Tuning an antibody against a CtsR regulator

The surface this antibody covers is largely helical, with a nonpolar patch beside a run of lysines and arginines. It belongs to a CtsR family transcriptional regulator from an Oscillospiraceae bacterium.

Target sequence: MLNDCGGTLEIKRNDLAKKLGCVPSQINYVVASRFTPERGYLIESRRGGGGYIRIVRREIDADGIVEAAFAAVGDSLTETAMRSTLDTLYAADLITSREKKYIRSCLSASALSALPREMQDAARAAAFRGFLLALMK

Starting antibody Fv: VH: QVQLQQSGPELVKPGVSVKISCKASGYTSTNDAMYWVKQRPGQGLEWIGWIDLDTGETKYNEKFKGKATLTADTSSSTASMQLSSLTSEDSAVYFCARMRGAMAEYWGQGTSVTVSS VL: DIVLTQSPASLAVSLGQRATISCRASESVEILGIILLNWYQQKPGQPPKLLIYRGSNLESGIPARFSGSGSRTDFTLTINPVEADDVATYYCQQNIGMQVTFGSGTKLEIK

Predicted complex (target, then binder):
């Protein structure tokens, strides 16, 4: 639901109660228990039963960002795509500048030149996924 | 807490070079890069480049290649920017900022450079 | 280069009211679900100060009346309620590919 709405959902209190299968008087408790700050949500509500509730998805946590990068790598990773992913992880403060430099160097085309060219992108993908798994701990 | 102390104001003639320093003190949880930013009087912020204080890696705004040279001395936690072949267009306040990932978390006080004949 | 267009260029807001500042990027500043757009405040005679990072995250020590929202190319800084201490120029900044650009700035004044 929130993903379909670009991370923000505004819905009338009564309509949300119908969708959740509860009475309107229970809606504050139900929303607070399902859409917690620990799960990355912010809840904004107004007084009154005819009001609305605004549910906003906050930032994805560090594990979620790494998981997105892991899924995006797939079975083949070019050096350009690797560098872009490393820059993004660094920009999100998930890796240090030194970690970025080491991984970029170890998985560069020149570092993999001992492999047949047709194997280099697959090897880079496999190694990079190993790095991403190490970040997840 | 992290503090960035920049070198003092510079009044220089056209055609010379100037070197601005930025010394980091205090400790941080990361040893990330230093931004350099230009701001002409009454104007907005213009990114010059960044330098990694630990590895020396740099990246420049294309506009400033050949104008600015970024260096770092890890032993003294000091970044420096040399501006060459100065013209009146180089008259500005120059800031260093400590980068944490993609964000500039701590800023120096600024160094005024005035280029006049 | 990714161009950041801020609007309005200047804004006058009464104390206690809401100020809304827009930043539009020429290309997406979102990659892998990560928004690489930050907001800074600069008061006259001072260096810039980080307010909001990665689109919506409040920097430590910044009052909760500052908030950021948006995605991909369209971003908003909201100040609610506006206080006298908020008189400043506000800049957005993007960092895709570690290639930085700043917005043109928005001056906030109290009317």
């Amino acid at each position: 639901m929130l993903n379909d709405c670009g991370g923000t959902l505004e819905i009338k209190r009564n309509d949300l109660a119908k969708k959740l299968g509860c009475v309107p008087s229970q809606i504050n408790y139900v929303v607070a228990s399902r859409f917690t700050p620990e799960r990355g949500y912010l809840i904004e509500s107004r007084r009154g039963g005819g009001g609305y509730i605004r549910i906003v998805r906050r930032e994805i946590d560090a594990d979620g960002i790494v998981e997105a990068a892991f899924a995006a790598v797939g079975d083949s990773l070019t050096e350009t795509a690797m560098r872009s992913t490393l820059d993004t992880l660094y920009a999100a403060d998930l890796i240090t500048s030194r970690e970025k430099k080491y991984i970029r160097s170890c998985l560069s085309a020149s570092a993999l030149s001992a492999l047949p060219r047709e194997m280099q992108d697959a090897a880079r993908a496999a190694a990079f996924r190993g790095f991403l798994l190490a970040l997840m701990k | 807490q992290v503090q960035l102390q920049q070198s003092g104001p510079e009044l220089v003639k056209p055609g010379v070079s100037v070197k601005i320093s930025c010394k980091a003190s205090g400790y941080t949880s990361t040893n990330d890069a230093m931004y350099w930013v230009k701001q002409r009087p009454g104007q907005g912020l213009e990114w010059i480049g960044w330098i990694d204080l630990d590895t020396g890696e740099t990246k420049y705004n294309e506009k400033f290649k050949g104008k600015a040279t970024l260096t770092a001395d890890t032993s003294s936690s000091t970044a420096s920017m040399q501006l060459s072949s100065l013209t009146s267009e180089d008259s500005a306040v120059y800031f260093c900022a400590r980068m944490r990932g993609a964000m500039a978390e701590y800023w120096g006080q600024g160094t005024s450079v005035t280029v006049s004949s | 280069d990714i161009v950041l267009t801020q609007s309005p260029a200047s804004l006058a807001v009464s104390l206690g009211q809401r100020a809304t500042i827009s930043c539009r990027a020429s290309e997406s500043v979102e990659i892998l679900g990560i928004i690489l757009l930050n907001w800074y405040q600069q008061k006259p005679g001072q260096p810039p100060k980080l307010l909001i990072y990665r689109g919506s995250n409040l920097e430590s020590g910044i009052p909760a009346r500052f908030s950021g929202s948006g995605s991909r190319t369209d971003f908003t800084l909201t100040i609610n309620p506006v206080e006298a201490d908020d008189v400043a120029t506000y800049y957005c900044q993007q960092n895709i590919g570690m290639q930085v650009t700043f917005g043109s700035g928005t001056k906030l004044e109290i009317k």

All structures and binding outcomes here are computed, not measured. HC and LC mark the antibody's heavy and light chains, each numbered sequentially rather than by an antibody scheme. The starting design is the first lead.

Round 1. HC N31F+A102S and LC I34N+M98W replace residues touching target S97, A91, I65 and Y90, respectively. Their predicted effect on binding is strongly negative. No reliable pose emerges, though putting polar asparagine against the nonpolar patch may contribute.

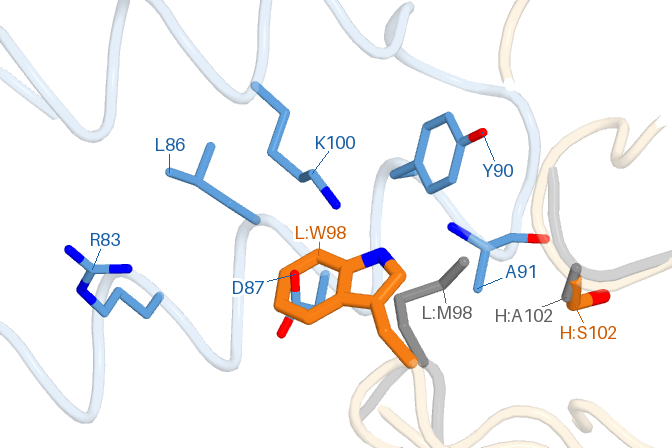
LC M98W and HC A102S near target D87, Y90 and A91, with old side chains gray, new ones orange and target residues blue. Each close-up shows one of several predicted models, with close polar atoms joined by dashes; only those that persist from model to model count as bonds in the text.

Round 2. HC G101S and LC G97R replace glycines that graze target A91 and D87, respectively. Should they be made, recognition is expected to deteriorate. The modelled complex is too uncertain to show why.

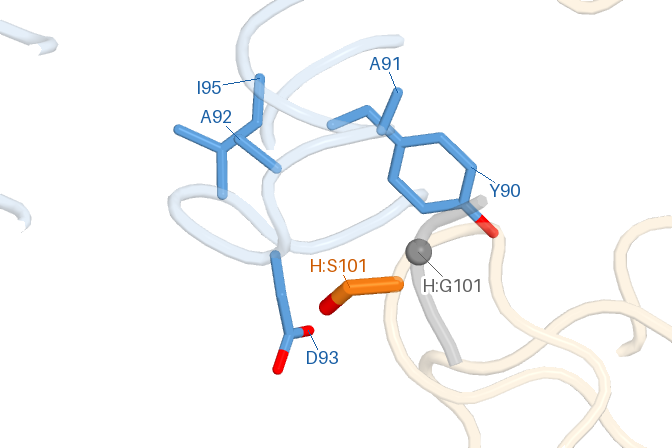
HC G101S beside target Y90, A91 and D93.

Round 3. HC A33D+R100L+A102L and LC I34L alter a light touch on target Y90, a salt bridge to D93, and packing on A91 and I65. Placed in the current lead, they shift predicted binding very unfavorably. With no dependable structure, the cause stays open.

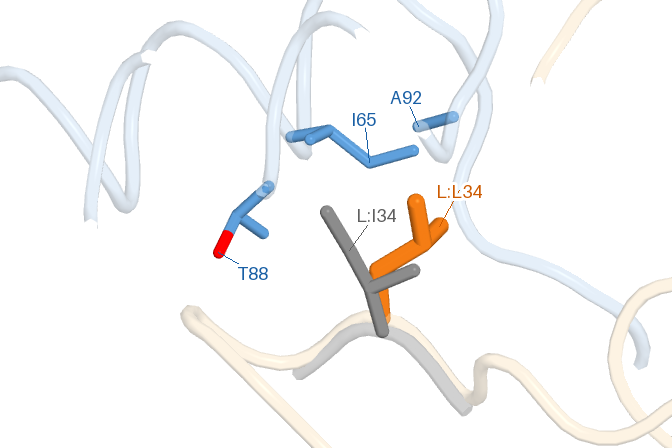
LC I34L beside target I65, T88 and A92.

Round 4. HC T30P+D52T+R100H+G101Y changes two marginal contacts, plus HC D52's hydrogen bond to target S97 and HC R100's salt bridge to target D93. For this set, modelled binding improves, and it becomes the current lead. In a shifted pose, HC P30 meets target D93 and T96, HC T52 meets target Y90 and S97, and HC Y101 rests on target A92. HC N31 gains hydrogen bonds to target Y90 and D93. Together these probably outweigh the lost salt bridge and the contacts that HC A102 and LC L36 give up with target A91.

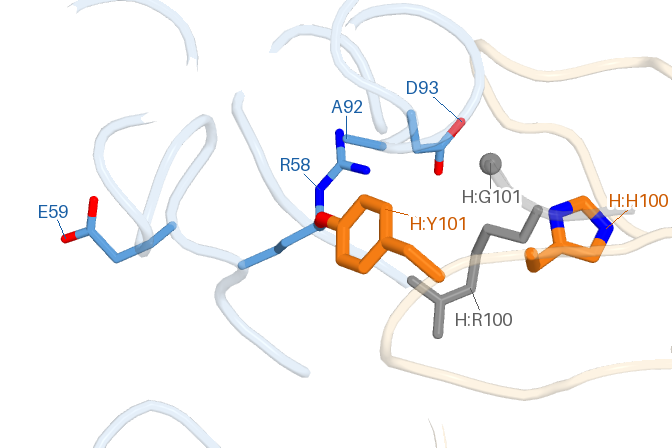
HC G101Y+R100H near target R58, A92 and D93.

Round 5. HC M103F changes a contact with target L42, while LC L32R+I34Y+M98K changes residues lying against target I65, T88 and Y90. The computed effect is strongly negative. No trustworthy pose results; burying two positive charges in place of nonpolar side chains may be costly.

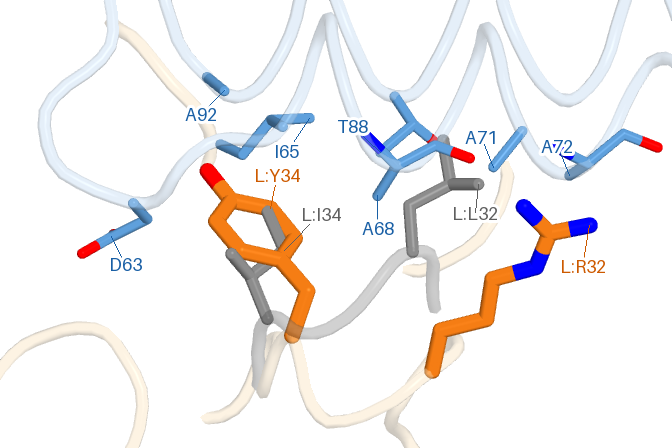
LC L32R+I34Y near target I65, A68 and T88.

Round 6. LC R54H+N95R replaces a salt bridge partner of target D63 and a residue brushing target A91. With these substitutions, recognition is predicted to deteriorate sharply. The new contacts are uncertain, but mostly neutral histidine would be a poor partner for aspartate.

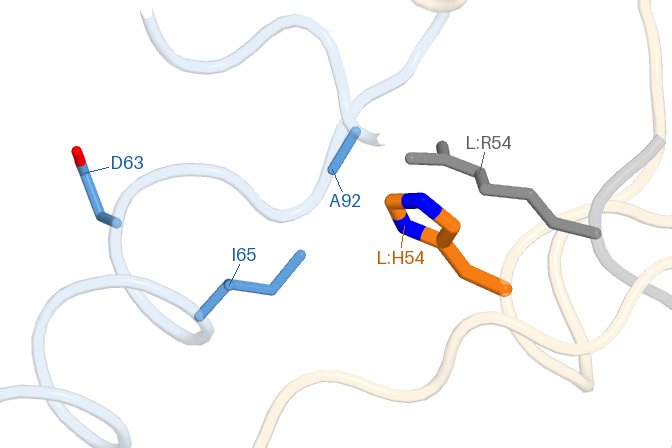
LC R54H near target D63, I65 and A92.

Round 7. HC D54G+E57Q replaces the acids paired with target R98, K100 and R104. In the current lead, it makes modelled binding far worse. No convincing pose remains, plausibly because this basic patch needs opposing charges.

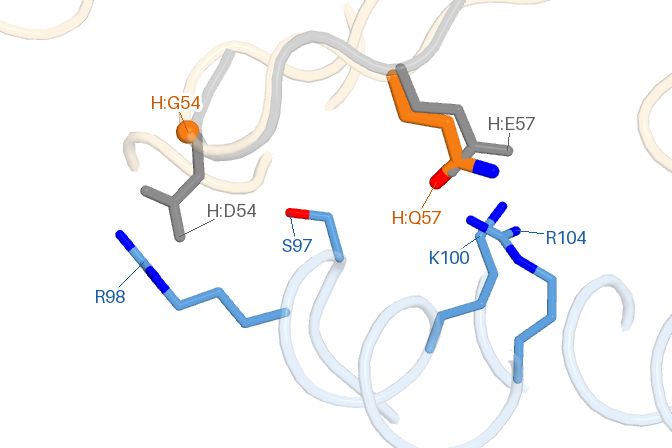
HC D54G+E57Q facing target R98, K100 and R104.

Round 8. HC T28S changes a faint contact with target P37, and LC L32G changes a leucine nestled among target I65, A68, A69, T85 and T88. Here, predicted binding worsens greatly. The pose is unresolved, but glycine probably leaves the leucine's space unfilled.

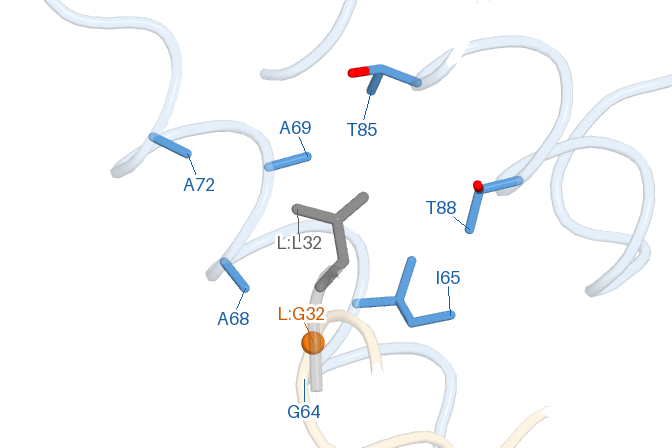
LC L32G among target I65, A69 and T88.

Round 9. HC Y101N and LC N95P replace a ring resting on target A92 and a residue grazing target A91. The modelled effect is strongly negative. There is no firm structure to inspect; lost ring packing or a proline-distorted loop could be responsible.

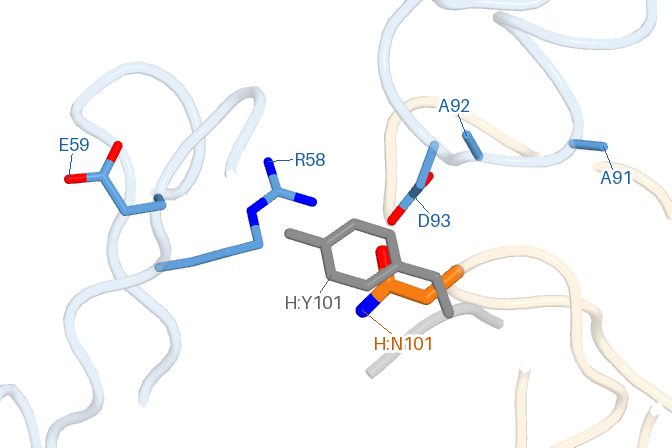
HC Y101N near target A91, A92 and D93.

Round 10. HC Y27I+A33R and LC R54K+M98I change contacts with target L42, Y90, D63 and D87, respectively. Should they be made, predicted recognition deteriorates. In a different pose, HC R33 forms a salt bridge with target D93 and hydrogen bonds to the Y90 and A91 backbone. However, HC I27 and LC I98 lack stable contacts, and LC K54 only grazes target L94. The losses apparently exceed the gains.

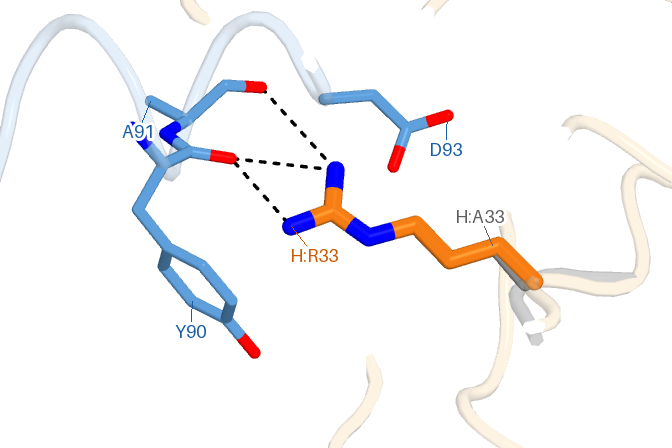
HC A33R beside target Y90, A91 and D93.

Round 11. HC Y101N and LC L32E replace the ring on target A92 and the leucine between target A69 and T88. Added to the current lead, they shift computed binding sharply downward. No reliable pose appears, and a carboxylate likely suits the leucine's largely nonpolar site poorly.

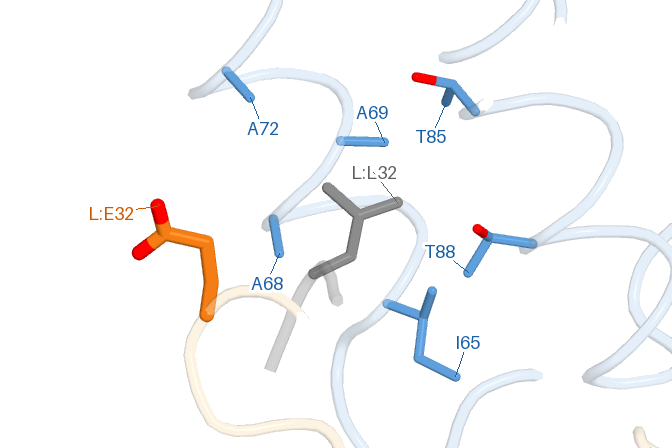
LC L32E among target I65, A69 and T88.

Round 12. HC D54S+E57D changes the acids facing target R98, K100 and R104, while LC L32F+N95D changes residues by target T88 and A91. For this combination, predicted binding worsens greatly. The geometry is uncertain, but aspartate may fall short of its partners, and phenylalanine may be too bulky.

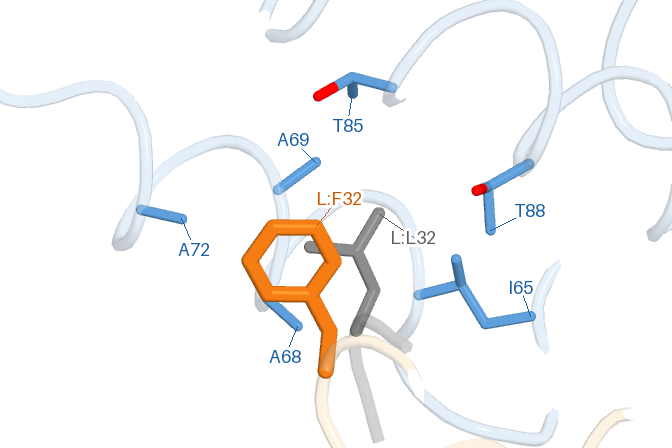
LC L32F among target A68, A69 and T85.

Round 13. HC Y27F+T28I+D54N+T55S alters contacts with target L42, P37, R98 and K101, respectively. The expected effect on binding is strongly negative. No dependable pose emerges. As in rounds 7 and 12, HC position 54 loses its charge, making it a suspect.

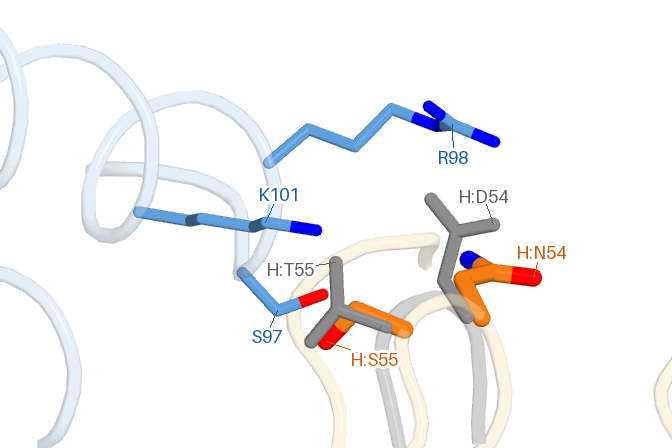
HC D54N+T55S beside target S97, R98 and K101.

Round 14. LC I34L+G97N replaces an isoleucine on target I65 and a glycine skimming target D87. With this pair, recognition is predicted to improve, and it joins the current lead. LC L34 reaches both target I65 and T88, and LC N97 hydrogen bonds to target S84, although HC T52 leaves target Y90. Either new contact could explain the gain. LC I34L also appeared in round 3, so its companions or the surrounding pose probably matter.

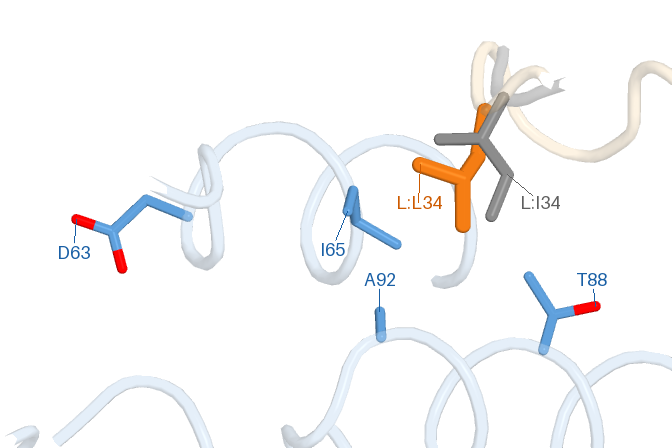
LC I34L beside target I65, T88 and A92.

Round 15. HC G26W+Y27L+T55Y and LC L34V change residues by target E44, L42, R98 and I65, respectively. In the current lead, they shift modelled binding very unfavorably. The pose moves: HC W26 meets target R54, HC L27 trades target L42 for S45 and R47, and HC N31's hydrogen bonds rearrange. HC Y55 and LC V34 keep their positions' packing partners, which points tentatively to the first HC loop.

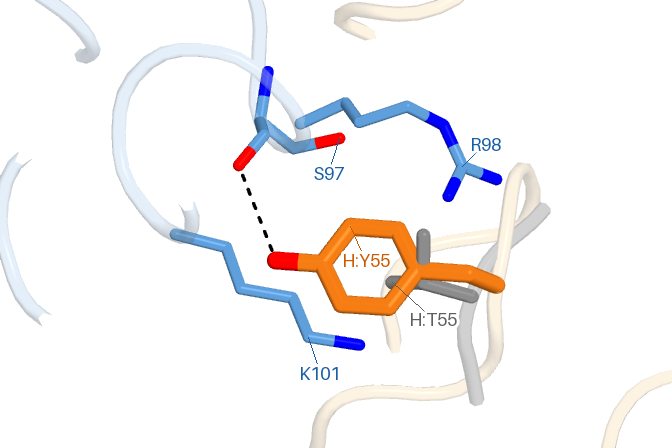
HC T55Y beside target S97, R98 and K101.

Round 16. HC P30H+W50Y+E57Q alters packing on target P37, D93 and T96, a glancing contact with K100, and salt bridges to K100 and R104; LC S60Y changes a residue with no stable contact. Here, computed binding worsens. The pose shifts, HC H30 keeps only target T96, and both tyrosines merely brush the target. HC Q57 hydrogen bonds to target R104 and the S97 backbone, perhaps a poor exchange for charge pairing.

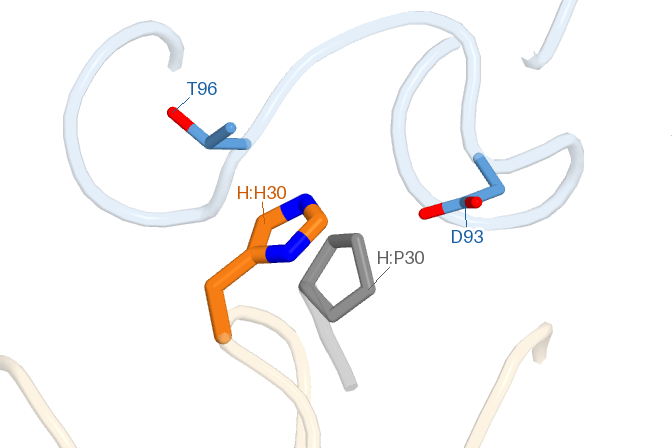
HC P30H near target D93 and T96.

Round 17. HC G26N+D32Q and LC L36K+N97L change two marginal contacts, HC D32's hydrogen bonds to target Y90 and S97, and LC N97's to target S84. The predicted effect is strongly negative. The pose is unresolved, but disrupted hydrogen bonding is a plausible cause.

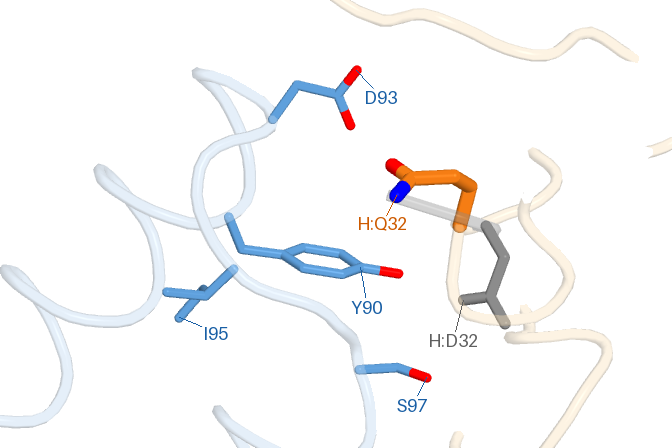
HC D32Q near target Y90, D93 and S97.

The best design comes from round 14 and carries HC T30P+D52T+R100H+G101Y and LC I34L+G97N. Its predicted binding is far better than the start's, with moderate confidence in the interface.

Final sequence: VH: QVQLQQSGPELVKPGVSVKISCKASGYTSPNDAMYWVKQRPGQGLEWIGWITLDTGETKYNEKFKGKATLTADTSSSTASMQLSSLTSEDSAVYFCARMHYAMAEYWGQGTSVTVSS VL: DIVLTQSPASLAVSLGQRATISCRASESVEILGLILLNWYQQKPGQPPKLLIYRGSNLESGIPARFSGSGSRTDFTLTINPVEADDVATYYCQQNINMQVTFGSGTKLEIK

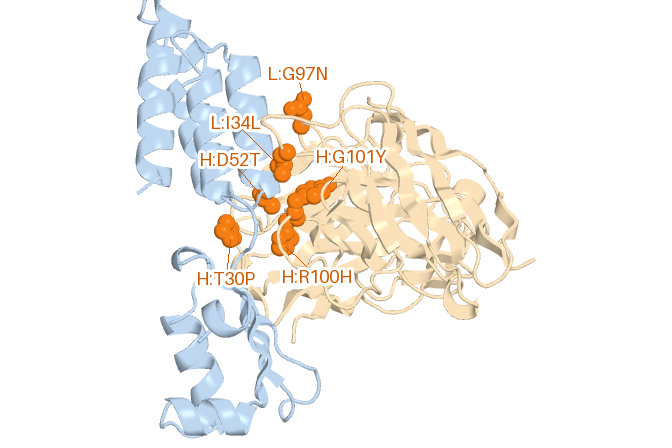
The final complex, with the target pale blue, the antibody pale orange and substituted side chains as orange spheres.

What does this target want? The predictions favor aliphatic side chains at LC 31, 32 and 34, especially leucine at the last two, over target I65, A69 and T88. They favor acids at HC 54 and 57 opposite target R98, K100 and R104, with threonine at HC 55. Between these patches, HC N31, D32 and A33 hydrogen bond to target Y90, flanked by packing from HC P30, HC Y101 and LC M98. At the edges, HC Y27 and M103 cover target L42, and LC N97 offers target S84 a polar partner.

The predictions disfavor sets that neutralize those acids, put charge, glycine or a ring at LC 32, or replace HC Y27 or LC M98. Since every round combines substitutions, each single-position preference remains an inference.